Researcher: The target is an FHA domain-containing protein from Nocardia.

Its sequence: MRPVLDRAVGALILENGTAYPLDRPYVIGRGPQADDAVRAATAAPIVIQRDRHVSRVHAYVSVDDGKVFVRDATATSGTFIAPPGTDQWTRITTSPTELRPGWSVRISDRVLTYRPDDHPTP

The starting minibinder: MSEEEEDEETDRKFDRYYRAFMRKYARLYRRLRREGASRRRQARALARLLYYAVMYYNVKHHRDGNEEYFRIFKRAQALEERVKRLAR

Folding the sequences together gives this model.
Amino acid sequence: MRPVLDRAVGALILENGTAYPLDRPYVIGRGPQADDAVRAATAAPIVIQRDRHVSRVHAYVSVDDGKVFVRDATATSGTFIAPPGTDQWTRITTSPTELRPGWSVRISDRVLTYRPDDHPTP
Amino acid sequence: MSEEEEDEETDRKFDRYYRAFMRKYARLYRRLRREGASRRRQARALARLLYYAVMYYNVKHHRDGNEEYFRIFKRAQALEERVKRLAR
């Protein structure tokens, strides 16, 4: 399928435990259906609500050649990444930045963590 | 047009578009089952249906605050994962 990879490299895990498989691109925001790619079903939504500092379209996630990339969508409060187990948040730009396995992305006060899939699925 | 009116129009277009694709692939899946098509072909049609359903119910449960939509979303996610393996 055009917007879906054969095999996920892992998942983005939201703090509430919801898992988003990284076999497709995502749009993160409080209203990501405002993005043309979500409306056209070429990217999937990750909705973050109840935060005035989250833009409707806040960040993009893509998967290319087995690597995960995040870029800011000119969001007012910015998009940040950090290595596992740290509070060392780095603001990213509108250019793609690799999100390494175990790293987290922060949008306002909400965090998603890249959990790699290093086990073959049956 | 106000922000609320833009959001409502966006939501109506999203609903119309996704429901149309969900109906399309549900019909295809049912037809392939009736015809006794291969398991792989049936799984491919079901995976396409679930791709749209997962995205649809993710948006819906947030928009409507409906716990039933959240359960549907989670079940569709789990089933899509399994069905994609069969479709390979």
């Amino acid at each position: 399928m055009r917007p879906v990879l054969d095999r996920a490299v892992g998942a983005l895990i939201l703090e509430n435990g919801t898992a988003y498989p990284l076999d497709r691109p995502y749009v993160i925001g409080r209203g990501p259906q405002a993005d043309d790619a979500v409306r056209a079903a070429t990217a999937a939504p990750i909705v973050i609500q109840r935060d005035r500092h989250v833009s409707r379209v806040h960040a993009y996630v893509s998967v290319d050649d087995g690597k995960v990339f995040v870029r800011d969508a000119t969001a007012t409060s910015g998009t940040f990444i950090a290595p596992p187990g740290t509070d060392q948040w780095t603001r990213i730009t509108t250019s793609p930045t690799e999100l390494r396995p175990g790293w987290s992305v922060r949008i306002s006060d909400r965090v998603l963590t890249y959990r790699p899939d290093d086990h073959p699925t049956p | 047009m106000s922000e609320e009116e833009e959001d409502e129009e966006t939501d109506r277009k999203f609903d119309r578009y996704y429901r149309a694709f969900m109906r399309k692939y549900a019909r295809l899946y049912r037809r392939l089952r009736r015809e006794g098509a291969s398991r792989r072909r049936q799984a491919r049609a079901l995976a396409r249906l679930l791709y749209y359903a997962v995205m649809y119910y993710n948006v819906k449960h947030h928009r409507d605050g409906n716990e039933e939509y959240f359960r549907i979303f989670k079940r569709a996610q789990a089933l899509e994962e399994r069905v994609k393996r069969l479709a390979r």

Modeller: All structures and effects of edits here are computed predictions, not measurements.

Researcher: The first round is Q77W in the binder. What happens?

Modeller: Q77, in helix 3, hydrogen-bonds to the backbone of target A19. With tryptophan there, the design is expected to be a far weaker binder, and it has no reliable placement on the target. The large ring probably cannot fit where the slender amide meets the backbone. The start remains the working design.

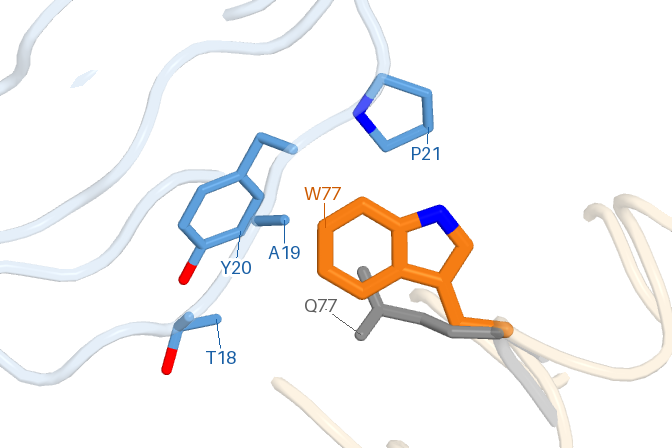
Q77W laid onto the earlier design's pose near target T18, A19 and Y20, with the old side chain gray, the new one orange and target residues blue. The close-ups each come from a single predicted structure, whose polar contacts are dashed; the text goes by what most predictions agree on, which may be fewer bonds.

Researcher: What about Y52R, in helix 2?

Modeller: Y52 rests against target A41. The variant is expected to be a weaker binder, so it is dropped. Arginine still reaches A41, and binder M55 gains contact with target V38, but binder Y17 loses target A40 and binder Y18 loses target V38 and A41. A long, charged side chain here may unsettle the neighbouring helix 1.

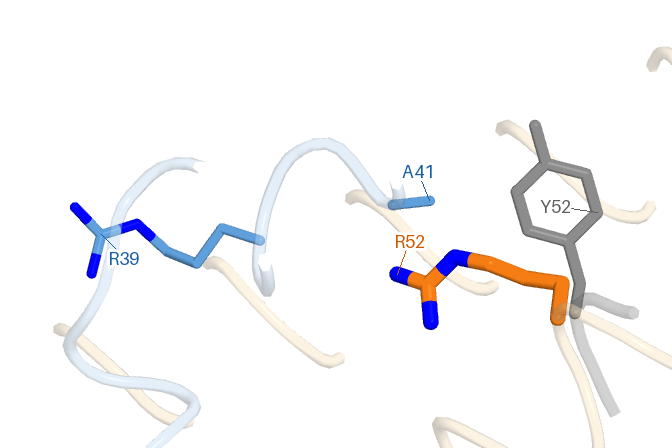
Y52R beside target R39 and A41.

Researcher: And F73N, in helix 3?

Modeller: The phenylalanine lies against target T18. A much weaker binder is expected, with no dependable bound arrangement, so F73 stays. A small polar amide likely cannot replace the broad nonpolar surface covering that threonine.

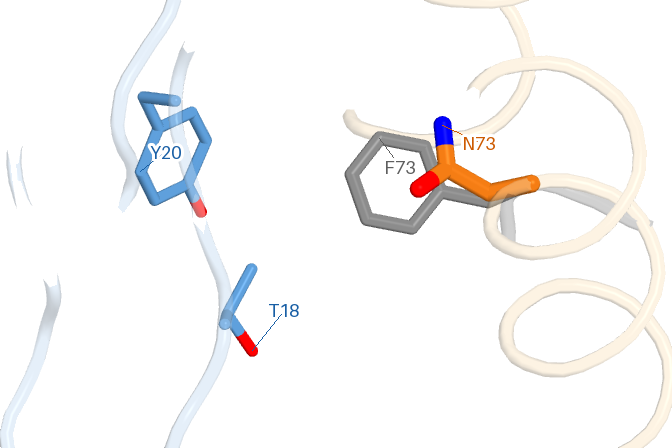
F73N laid onto the earlier design's pose, near target T18 and Y20.

Researcher: How does Y18W/H62E fare?

Modeller: Y18, in helix 1, hydrogen-bonds to the backbone of target V38 and touches A41. H62, in helix 2, meets target V47 and Q49, with its backbone hydrogen-bonded to Q49. The pair is expected to give a far weaker binder and is set aside. No convincing complex emerges. Tryptophan adds bulk and lacks the tyrosine hydroxyl, which could matter, but the effects of the edits cannot be separated.

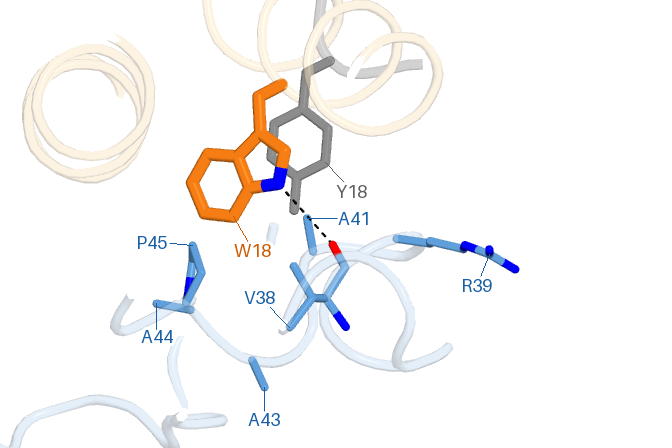
Y18W near target V38, R39 and A41.

Researcher: What does K84D/R88F do at the binder's C-terminal end?

Modeller: K84, in helix 3, forms a salt bridge with target D23, close to R24. R88, in the tail, hydrogen-bonds to the backbone of target D6, near R7. This variant is predicted to be a much weaker binder, without a trustworthy placement, and the working design stands. Aspartate facing D23 would turn attraction into repulsion, a plausible cause, though the phenylalanine may contribute.

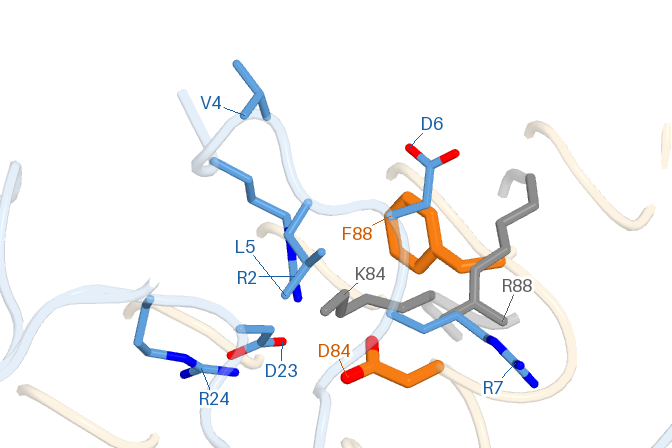
K84D/R88F with target D6, R7, D23 and R24.

Researcher: Next is Y17E, in helix 1.

Modeller: Y17 leans on target R39 and A40. The edit is expected to make a far stronger binder, and this becomes the working design. E17 forms a salt bridge with R39, while binder V59 gains contact with target Q33. The complementary charge may help, but so may removing a bulky ring and letting the helices settle against the target.

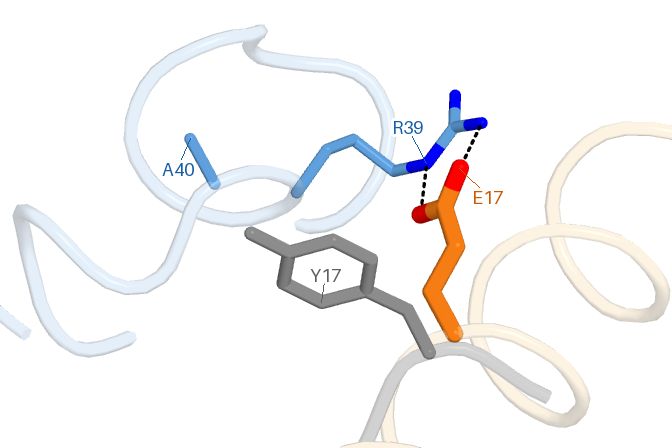
Y17E beside target R39 and A40.

Researcher: What does M55N do on top of that?

Modeller: M55, in helix 2, touches target A41, A44 and P45. A stronger binder is expected, so N55 joins E17 in the working design. Asparagine keeps A44 and P45 but gives up A41. The contacts alone do not explain the gain; perhaps a shorter, polar side chain sits more comfortably beside this stretch of target backbone.

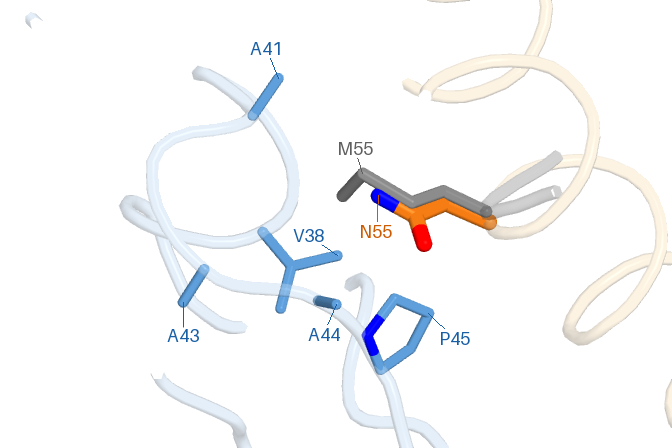
M55N near target A41, A44 and P45.

Researcher: And N58A, a turn further along?

Modeller: N58 hydrogen-bonds to the backbone of target P45. Predicted binding is about the same, and the working design keeps N58. Alanine loses the bond and only grazes target P45 and V47. That bond probably adds little overall, since an amide can make similar ones with water.

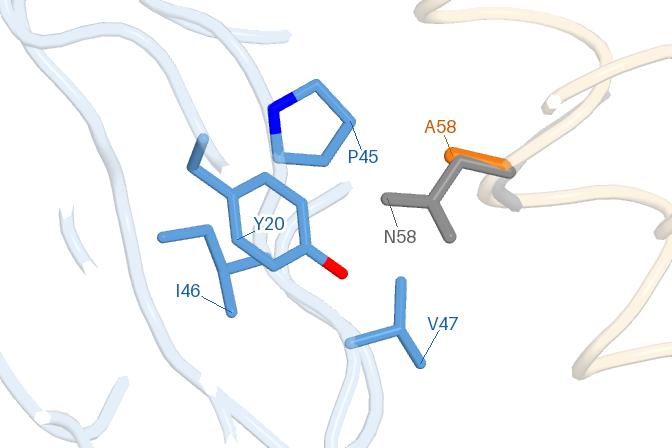
N58A with target Y20, P45, I46 and V47.

Researcher: How about E3K/N55M?

Modeller: E3, early in helix 1, forms salt bridges with target R30 and R56, and N55 sits against target A44 and P45. The result is expected to be a far weaker binder and is not kept. K3 loses the bridges and puts positive charge near R56, while M55 recovers its earlier contacts. Restoring methionine undoes a gain, but the size of the drop suggests that the charge reversal also hurts.

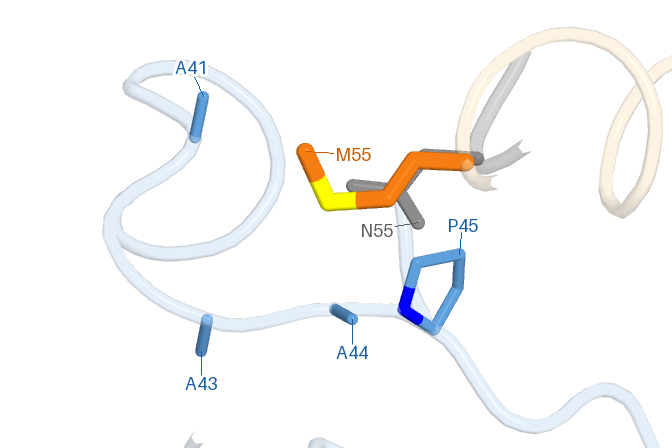
N55M beside target A41, A44 and P45.

Researcher: What comes of Y51H/H62L, both in helix 2?

Modeller: Y51 touches target V4, R24 and A41 and hydrogen-bonds to the A41 backbone. H62 contacts target V47 and hydrogen-bonds to Q49. Together the edits are expected to yield a much weaker binder, so neither is carried forward. H51 retains only the backbone bond, L62 retains only V47, and binder Y18 loses target A41. Reduced packing by the smaller ring and the loss of Q49 are both plausible causes.

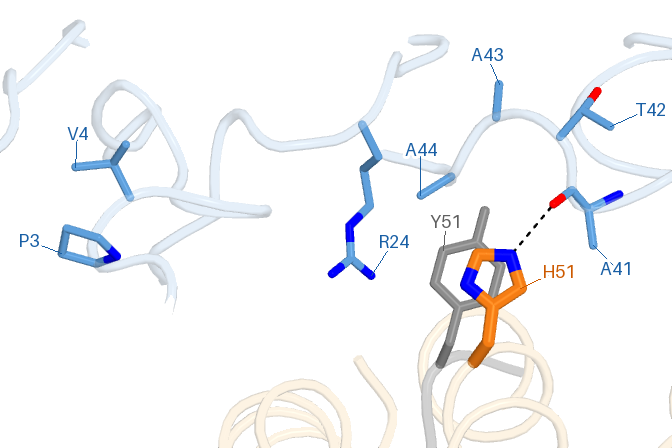
Y51H among target V4, R24 and A41.

Researcher: And the round with E17A/Y52L?

Modeller: In the working design, E17 now only brushes target R39, and Y52 rests on target A41. This variant is expected to be a stronger binder and becomes the working design. A17 and L52 make only glancing contact with those same partners, while binder F14 gains target V38. The salt bridge at position 17 thus appears dispensable. Smaller side chains may let helix 1 sit better, though neither edit can take the credit alone.

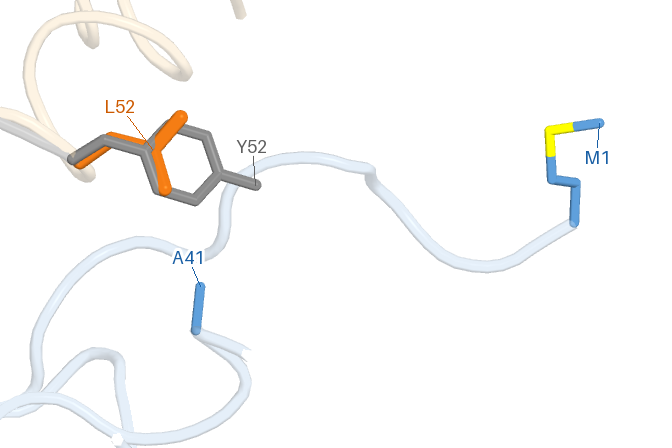
Y52L near target M1 and A41.

Researcher: What about Y18I/F21V, in helix 1?

Modeller: Y18 hydrogen-bonds to the backbone of target V38 and lies against R39 and A41, while F21 covers target A40 and A41. The expectation is a weaker binder, so both rings stay. I18 scarcely reaches the target, and F21's replacement has no consistent contact. These shorter, branched side chains probably cannot span the gap, although their separate shares are unknown.

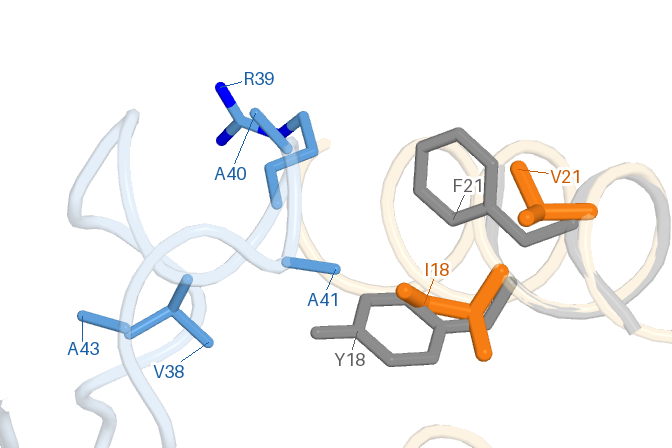
Y18I/F21V with target V38, R39, A40 and A41.

Researcher: How does N55Q/H62N compare?

Modeller: N55 meets target A44 and P45; H62 touches target V47 and bonds to Q49 through backbone and side chain. The design is expected to be a weaker binder and is not adopted. Both new residues preserve those contacts, but others shift. Binder Y51 loses its bond to the target A41 backbone and picks up target M1 and V4. Binder Y25 also reaches M1, and binder F14 loses target R39. The longer glutamine might displace nearby Y51, but neither edit is tested alone.

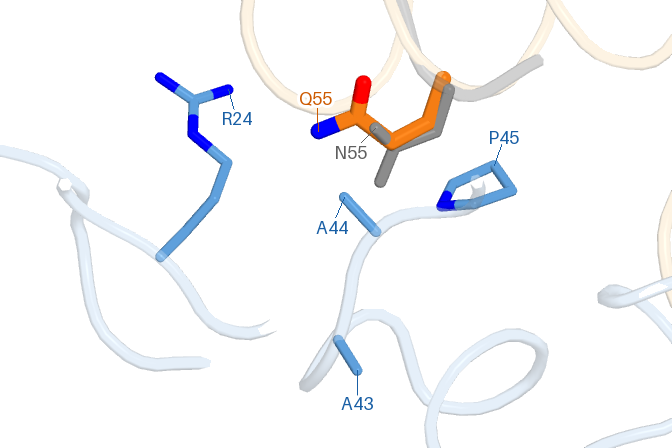
N55Q near target R24, A43, A44 and P45.

Researcher: What happens with R88M?

Modeller: R88 now lies against target R7, despite their like charges. The variant is expected to bind about equally well, so R88 stays. Methionine keeps the contact without the charge, suggesting that the repulsion costs little at this probably mobile chain end.

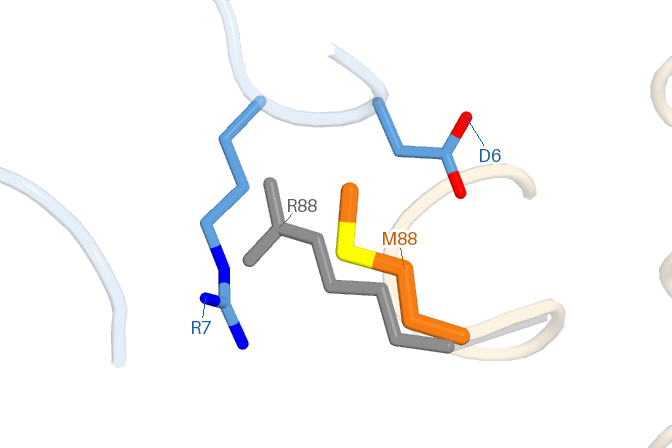
R88M beside target D6 and R7.

Researcher: And H62D by itself?

Modeller: H62 has its contacts with target V47 and Q49, including the hydrogen bonding to Q49. Neither a stronger nor a weaker binder is expected, and the working design is unchanged. Aspartate touches both residues without those bonds. Binder N58 trades its bond to the target P45 backbone for bonds to target Y20 and the V47 backbone, while resting on P45. Either that compensates, or bonding to Q49 matters little.

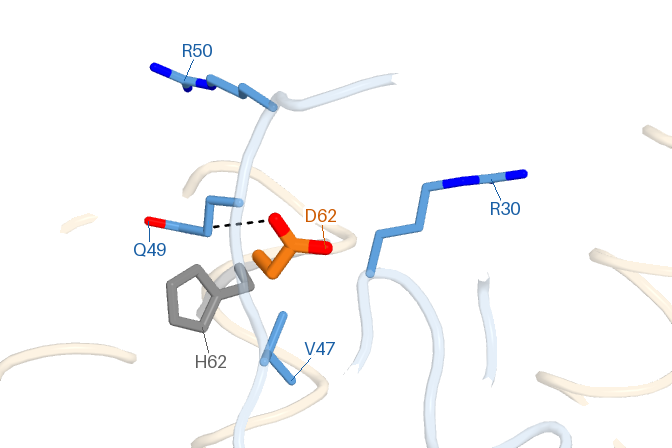
H62D with target R30, V47, Q49 and R50.

Researcher: What does R88D do?

Modeller: It replaces the arginine alongside target R7 with an opposite charge. Expected binding is essentially unchanged, and the edit is not kept. D88 merely skims target D6 and forms no salt bridge with R7, while binder R48 gains a hydrogen bond to the target A41 backbone. Position 88 seems tolerant, which makes K84D the likelier cause of the earlier K84D/R88F result, without proving it.

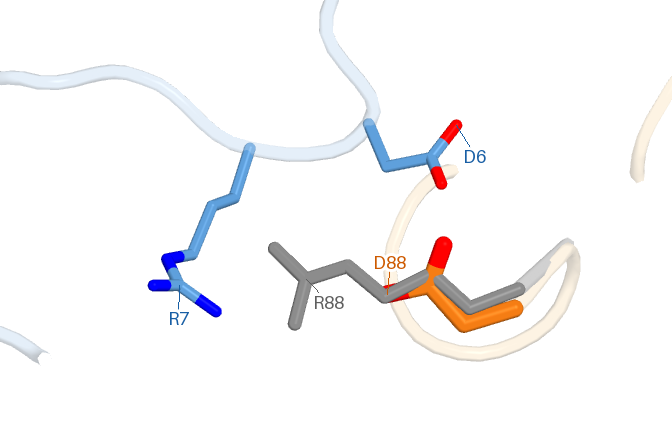
R88D beside target D6 and R7.

Researcher: Which design comes out best overall?

Modeller: The working design, carrying Y17A/Y52L/M55N relative to the start. It is expected to be a far stronger binder than the start, and its interface is confidently predicted.

Its sequence: MSEEEEDEETDRKFDRAYRAFMRKYARLYRRLRREGASRRRQARALARLLYLAVNYYNVKHHRDGNEEYFRIFKRAQALEERVKRLAR

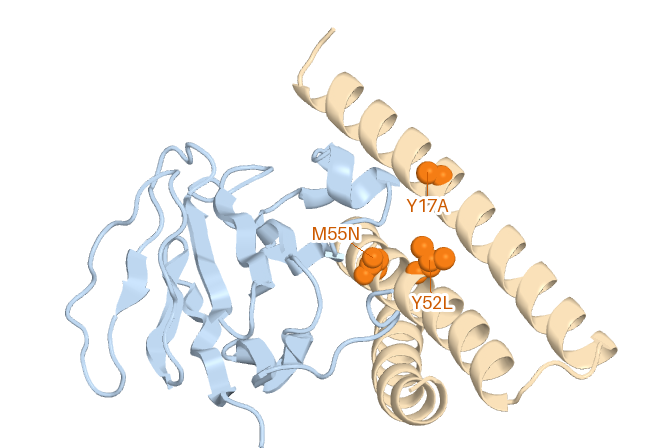
The whole final complex, with the target pale blue, the binder pale orange and the side chains that differ from the start as orange spheres.

Researcher: So what does this target want from a binder?

Modeller: The predictions favor aromatic side chains at binder positions 14, 18, 21 and 51, around target V38 to A41, with the tyrosines at 18 and 51 bonding to the backbone. That evidence comes from contacts and paired edits. Beside those rings they favor smaller residues: alanine at 17 together with leucine at 52, and asparagine at 55.

In helix 3, single edits support phenylalanine at 73 against target T18 and glutamine at 77 against the target A19 backbone. The modelled charge pairs call for acids at binder 3 and 7 near the target's R30 and R56 patch, an acid at 80 facing target R24, and a base at 84 facing target D23.

Binder positions 58 and 88 allow some variation, and 62 accepts aspartate. The predictions argue against tryptophan at 77, a small polar residue at 73, arginine at 52, shrinking 18 and 21 together and, probably, reversing the charge at 3 or 84.